Designing a minibinder against archaeal Rpo4

Our target is the archaeal DNA-directed RNA polymerase subunit Rpo4, with this sequence: MIGKKILDVKEVTLAEVKEILEMPSDIEMGFEQAKTLDYTKKMAKLSKEKSEELISELMSEIAKLNRAKAVKIADILPRKKEEIDQIFSKETYSLTEDEVNKIIEIVEKYRKA

We start from a minibinder of 75 residues: QFKLVKMEMSEKEAKKVRKKMRKILKKIEKSKDLSESELDQLLLFAAAFVAIKNDKGGYEVYIPAALLPALLNNQ

Predicted starting complex, target first:
Amino acid sequence: MIGKKILDVKEVTLAEVKEILEMPSDIEMGFEQAKTLDYTKKMAKLSKEKSEELISELMSEIAKLNRAKAVKIADILPRKKEEIDQIFSKETYSLTEDEVNKIIEIVEKYRKA
Amino acid sequence: QFKLVKMEMSEKEAKKVRKKMRKILKKIEKSKDLSESELDQLLLFAAAFVAIKNDKGGYEVYIPAALLPALLNNQ
Repeated sequence: MIGKKILDVKEVTLAEVKEILEMPSDIEMGFEQAKTLDYTKKMAKLSKEKSEELISELMSEIAKLNRAKAVKIADILPRKKEEIDQIFSKETYSLTEDEVNKIIEIVEKYRKA
Repeated sequence: QFKLVKMEMSEKEAKKVRKKMRKILKKIEKSKDLSESELDQLLLFAAAFVAIKNDKGGYEVYIPAALLPALLNNQ
């Protein structure tokens, strides 16, 4: 039995999708990807490197954050509690005021850089 | 939200995956059960395919994780 080998599975930021779609590719979809690339170009707010730095810091400082939530935060760059609450709206837990304030503080650092 | 699988495969397998991806995108585009907004979002996520030749004569391929079952059922 011949099988394909999985090397990695992860949630990725819009910035990473943009970089992946911009790689020189020997086998590509061509114009079918144009909408996706255009969307990532318009909507990614940080470079891939800065997005991953933000994700790492968020997960280091707020124990409740998994990668999926950190990636959403990096793509959205929320400014206030209401935007953060929306990201967590389907969860059975809520963030404390201190956790929300920490997220805003960390996000603002990366937005201004 | 994008979740991607990175895989290693042969050139022949990568070309088959690309062909299956195109068929899936065409089926999604023709769907009558989705709103125009839902269709646009689904096509947006489904189009993330890249295959890059590695130094072993094979390919490293990125595909949306949601499509992995459909891509494997024709092995």

All the structures here, and all the judgments of whether a change strengthens, weakens or preserves binding, are computed rather than measured.

Our first mutant carries K6N and E8A, and the predicted effect on binding, judged against the starting design, is a reduction. Both positions lie in the binder's first strand and keep their backbone hydrogen bonds to target Lys5, Leu7 and Asp8. The losses come elsewhere, as binder Ala51 and Lys53 stop hydrogen bonding to target Asp26, perhaps through a shift in how the binder sits. The starting sequence remains our working design.

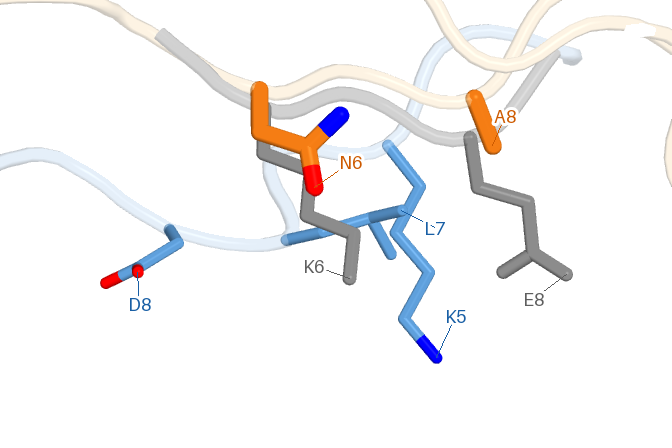
K6N and E8A beside target Lys5, Leu7 and Asp8, with old side chains in gray, new ones in orange and target residues in blue. Each close-up shows one of several predicted models, with close polar atoms joined by dashes; some don't hold up in repeat predictions, and the text doesn't count them.

Against the target, the form with L43K, A51S and Y62L is predicted to perform far worse than the working design. In the binder's second strand, Ala51 makes backbone hydrogen bonds to target Ser25 and Asp26, whereas serine hardly reaches that loop. Leu62, in the third strand, keeps tyrosine's contact with target Ile20 but loses Met23, and Lys43, in the second helix, finds no lasting partner. Contacts with target Met29 also fall away, and we keep none of these mutations.

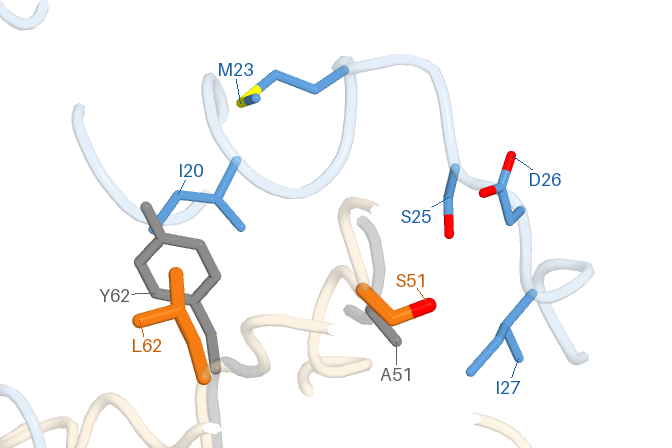
A51S and Y62L with target Ile20, Met23, Ser25, Asp26 and Ile27.

If we apply L43V and A47S to the binder, predicted binding goes up. The original residues, both in the second helix, only graze the target. Now Val43 and Ser47 rest against target Glu32, and Ser47 hydrogen bonds to target Thr36 and, through the backbone, to Gln33. A small hydroxyl group plausibly suits this polar patch, though we cannot divide the credit between the mutations. Both enter the working design.

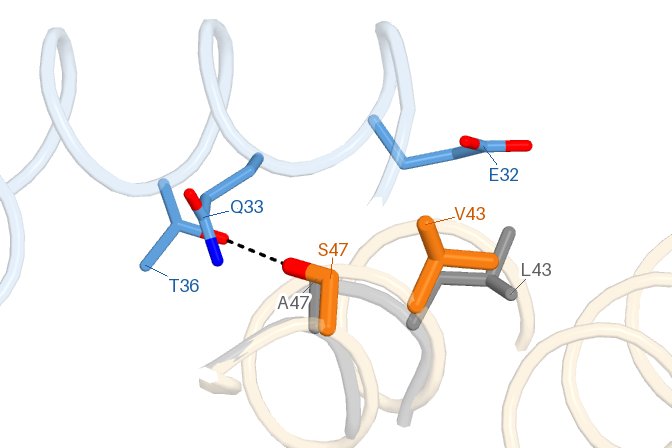
A47S and L43V with target Glu32, Gln33 and Thr36.

Think of the next pair, K3L and L68R, as a downgrade to predicted binding. In the first strand, Leu3 spreads across target Val9, Lys10 and Glu11, where lysine meets just Glu11. Position 68, in the third helix, only brushes target Ile6 either way. Removing a positive charge beside a glutamate may cost something, as may the lost contacts of binder Phe49 with target Ile27 and binder Leu72 with target Lys4. We leave this pair behind.

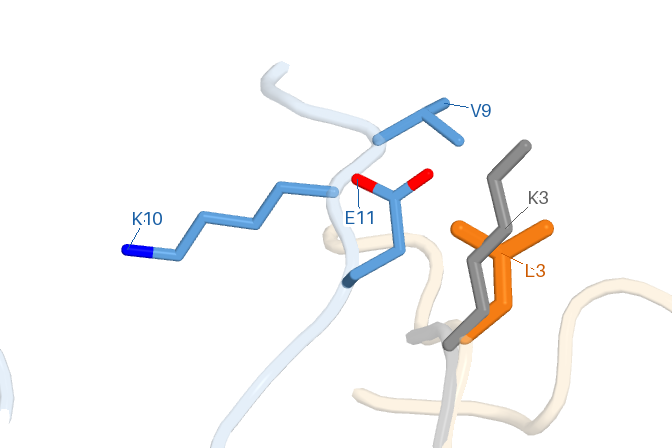
K3L with target Val9, Lys10 and Glu11.

The combination of E13Y, L44E and I52A is strongly unfavorable for predicted binding. In the first helix, Tyr13 replaces a salt bridge to target Lys4 with a hydrogen bond. In the second helix, Leu44 lies against target Lys35, Thr36 and Tyr39, and glutamate gives up that whole patch. Ala52, in the second strand, loses isoleucine's contact with target Met23. Lost nonpolar packing is a likely contributor, and the working design stands.

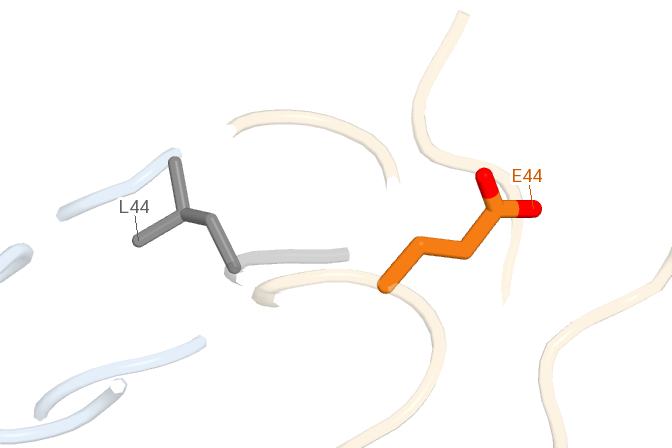
L44E, with the old binder laid onto the new pose and no target residue near enough to draw.

The effect of A48L alone on computed binding, judged against the working design, is an improvement. Alanine in this binder loop scarcely reaches target Leu21 and Gln33, while leucine settles against Val17 and Leu21 on a target helix. Elsewhere, binder Glu29 gains contact with target Glu32, and binder Phe2 loses target Thr36. Here we can credit a single mutation, probably because the larger side chain covers a hydrophobic patch that alanine leaves open. We carry Leu48 forward.

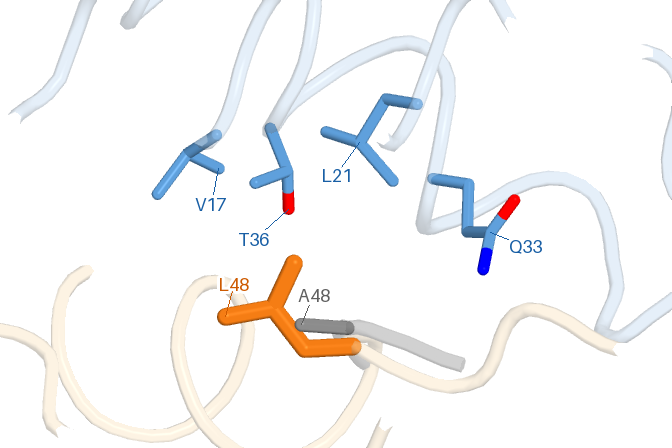
A48L with target Val17, Leu21, Gln33 and Thr36.

The mutant with V43I, S47A and L72F is predicted to perform on a par with the working design. Ile43 still meets target Glu32, and Phe72, in the third helix, still meets target Lys4. Ala47 loses the hydrogen bond to target Thr36 but keeps its packing and the backbone bond to Gln33. So the serine hydroxyl looks dispensable, at least in this company. We adopt none of the three.

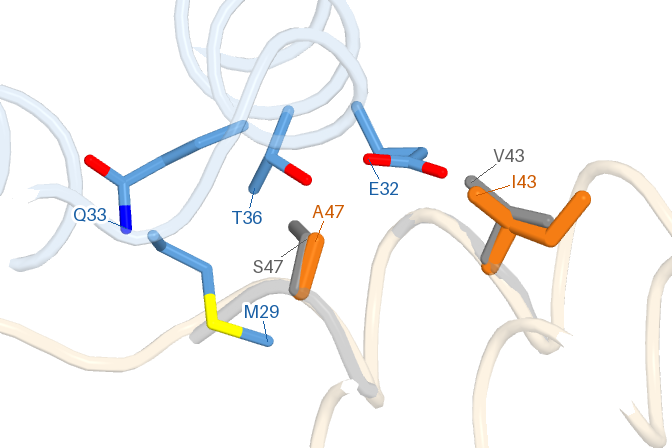
S47A and V43I with target Met29, Glu32, Gln33 and Thr36.

If we put E13D and R18D into the first helix, binding is expected to drop sharply. Asp13 still touches target Lys4. Asp18 still touches target Ile27, but loses arginine's hydrogen bonds to the backbone of Glu28 and Met29, and binder Met21 and Arg22 also loosen their hold on target Met29. Arginine can reach out and donate hydrogen bonds to backbone carbonyls, which a short, acidic side chain cannot, and that may explain much of the fall. We discard both mutations.

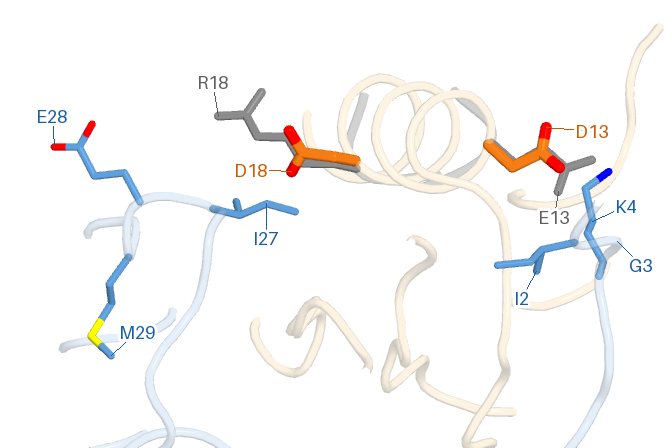
R18D and E13D with target Ile2, Gly3, Lys4, Ile27, Glu28 and Met29.

Think of S47E with F49N as a large downgrade to modelled binding. Glu47 loses serine's contacts with target Glu32, Gln33 and Thr36. In the adjoining binder loop, Asn49 gives up the aromatic ring's packing against target Ile27 and Met29, along with the backbone bond to Gln33. A longer, negative side chain near Glu32 and a polar one at a hydrophobic surface both seem poor matches, and neither is kept.

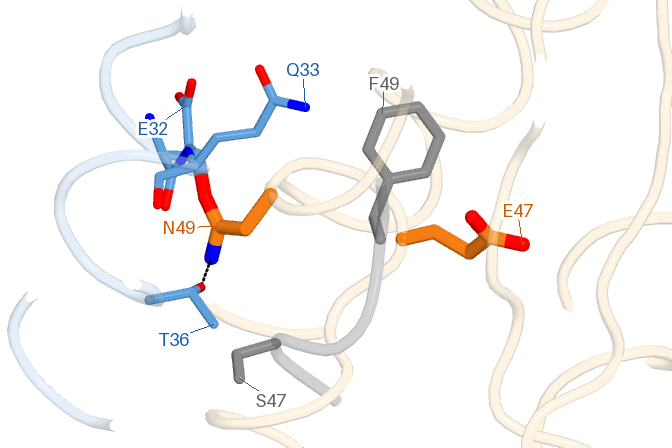
S47E and F49N with target Glu32, Gln33 and Thr36, the old binder laid onto the new pose.

Together, K15Y, L44R and L72F are favorable for predicted binding. In the first helix, Tyr15 lies against target Ile27, which lysine only skims. Arg44 stays on target Thr36 and Tyr39, though it loses leucine's contact with Lys35 and the backbone bond to Thr36. Phe72 meets target Lys4 as leucine does. The new ring on Ile27 is an appealing explanation, but this mutant cannot separate it from the other changes. All three join the working design.

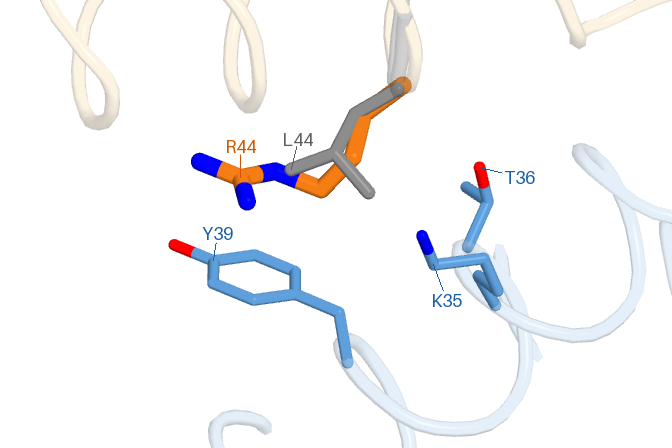
L44R with target Lys35, Thr36 and Tyr39.

The predicted effect of K19R and I63V on binding, judged against this new working design, is neutral. Position 19 is in the first helix and position 63 in the third strand, and neither holds a stable contact with the target before or after. That fits what we would expect of conservative swaps outside the contact surface, and we do not take them up.

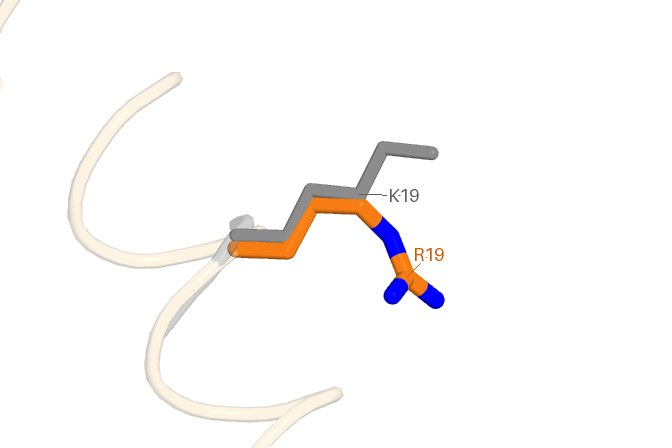
K19R, with no target residue near enough to draw.

Against the target, the form with L25I and E29K is computed to do about as well as the working design. Both sit in the first helix. Ile25 keeps contact with target Glu32 but loses target Met29, while binder Lys29 turns a close approach of like charges into a salt bridge with Glu32. The gain and loss may cancel, or both may matter little. The working design is unchanged.

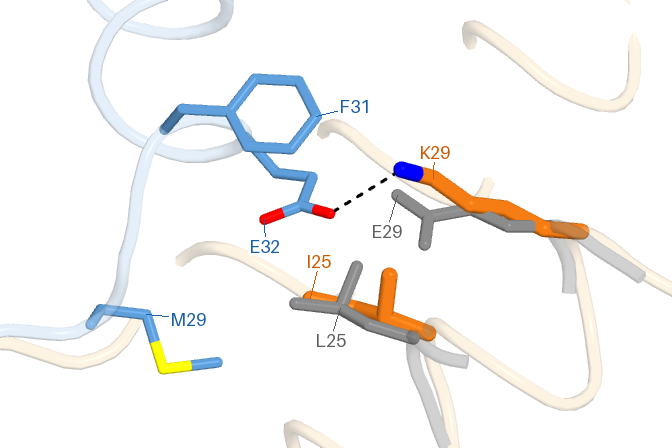
E29K and L25I with target Met29, Phe31 and Glu32.

If we apply F2L, R22M and A46K, predicted binding goes down steeply. In the first strand, Leu2 keeps the backbone pairing with target Val12 but lacks phenylalanine's reach to Leu14 and Val17. In the first helix, Met22 still touches target Met29, but cannot make arginine's hydrogen bond to that backbone or its salt bridge to Glu32. Lys46, in the second helix, has no steady partner, where alanine grazes target Met29. Both the nonpolar and the polar losses could matter, and we set this mutant aside.

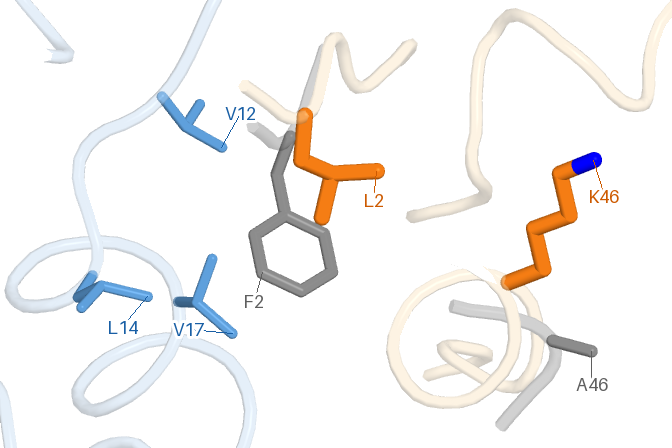
F2L and A46K with target Val12, Leu14 and Val17.

Think of F2M, M7N and E60L as a major downgrade to predicted binding. In the working design, these strand positions put Phe2 against target Leu14 and Val17, Met7 against target Lys4 and Ile6, and Glu60 against target Leu7. The mutant cannot be placed on the target with any certainty, so we have no new contacts to explain the result. It is not carried forward.

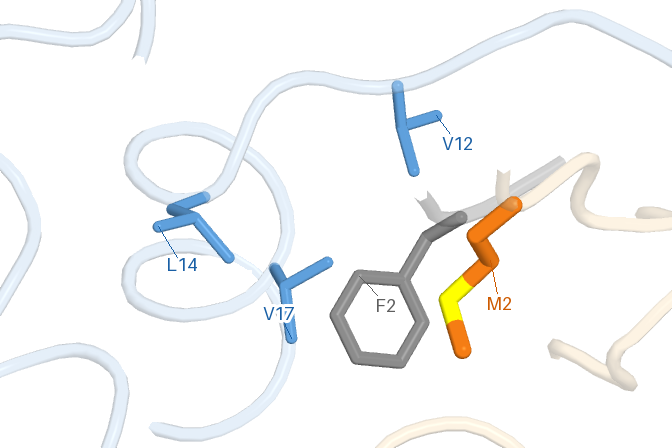
F2M with target Val12, Leu14 and Val17.

On its own, R44A is unfavorable for computed binding. Alanine still touches target Thr36 and even regains the backbone hydrogen bond there, but it no longer reaches target Tyr39. Binder Glu29 also slips away from target Glu32. This suggests that a side chain extending to the tyrosine ring is worth having, so Arg44 stays.

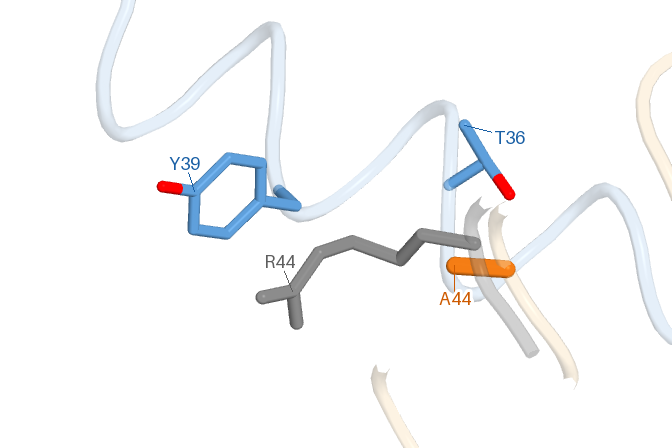
R44A with target Thr36 and Tyr39.

The effect of M9F with R44Q, judged against the working design, is a large reduction in predicted binding. Gln44 touches target Thr36 and Tyr39 as arginine does, and Phe9, in the first strand, rests on target Lys4, which methionine hardly meets. Binder Glu29 again loses target Glu32, but the contacts do not account for so large a fall. The missing charge or the added ring might be responsible, and we keep neither change.

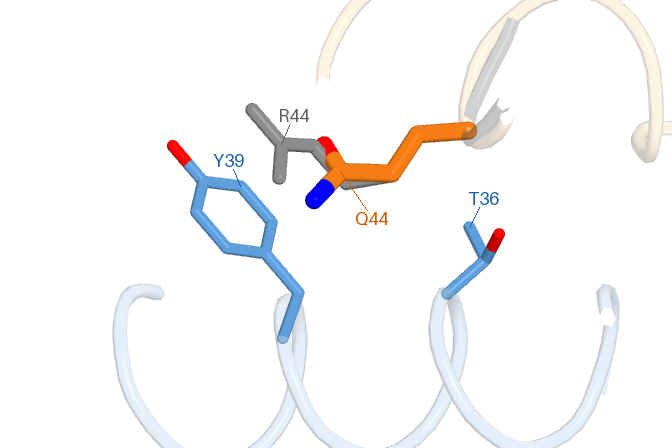
R44Q with target Thr36 and Tyr39.

The form with Y15R, K27E and A65E is predicted to perform on a par with the working design. Arg15 takes over tyrosine's contact with target Ile27, binder position 27 in the first helix stays clear of the target, and Glu65 in the third helix picks up target Val9. Binder Phe2 now leans on target Val12, losing its backbone bond there and its contacts with Leu14 and Val17. Those contacts can apparently be spared or offset in this setting. We stay with the working design.

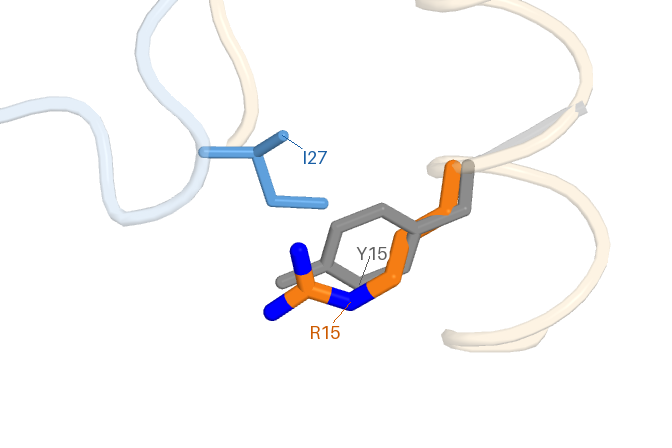
Y15R with target Ile27.

The best design overall therefore carries K15Y, L43V, L44R, A47S, A48L and L72F. It is predicted to bind far better than the starting design, and its interface is modelled with confidence. Here is its sequence: QFKLVKMEMSEKEAYKVRKKMRKILKKIEKSKDLSESELDQLVRFASLFVAIKNDKGGYEVYIPAALLPALFNNQ

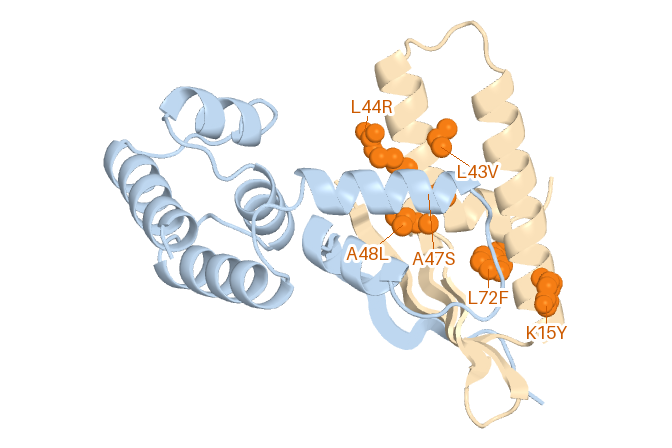
The whole final complex, with the target in pale blue, the binder in pale orange and the side chains that differ from the start as orange spheres.

So what does this target want from a binder? The favored models rest on backbone hydrogen bonds, with the binder's first strand running along target Lys5 to Val12, and binder Ala51 and Lys53 holding the target loop at Ser25 and Asp26. Around that frame, the predictions favor nonpolar packing. The clearest case is leucine at binder position 48, against target Val17 and Leu21. Aromatic rings at binder positions 2, 49 and 62 also look worth keeping, although that evidence comes only from combined mutations. At binder position 15, either tyrosine or arginine can cover target Ile27.

The predictions also favor long hydrogen bond donors, binder Arg18 and Arg22, facing the target backbone at Glu28 and Met29. Near target Glu32 and Gln33, they favor valine or isoleucine at binder position 43 and a small residue, serine or alanine, at 47. Binder position 44 is best served by a side chain that reaches target Tyr39, as arginine and leucine do, though the glutamine mutant warns that contact alone is no guarantee. They disfavor trimming that position to alanine. With the caution that these changes came in groups, they also argue against acidic residues at binder positions 18, 44 and 47, and against small polar replacements for binder Phe49 and Ala51.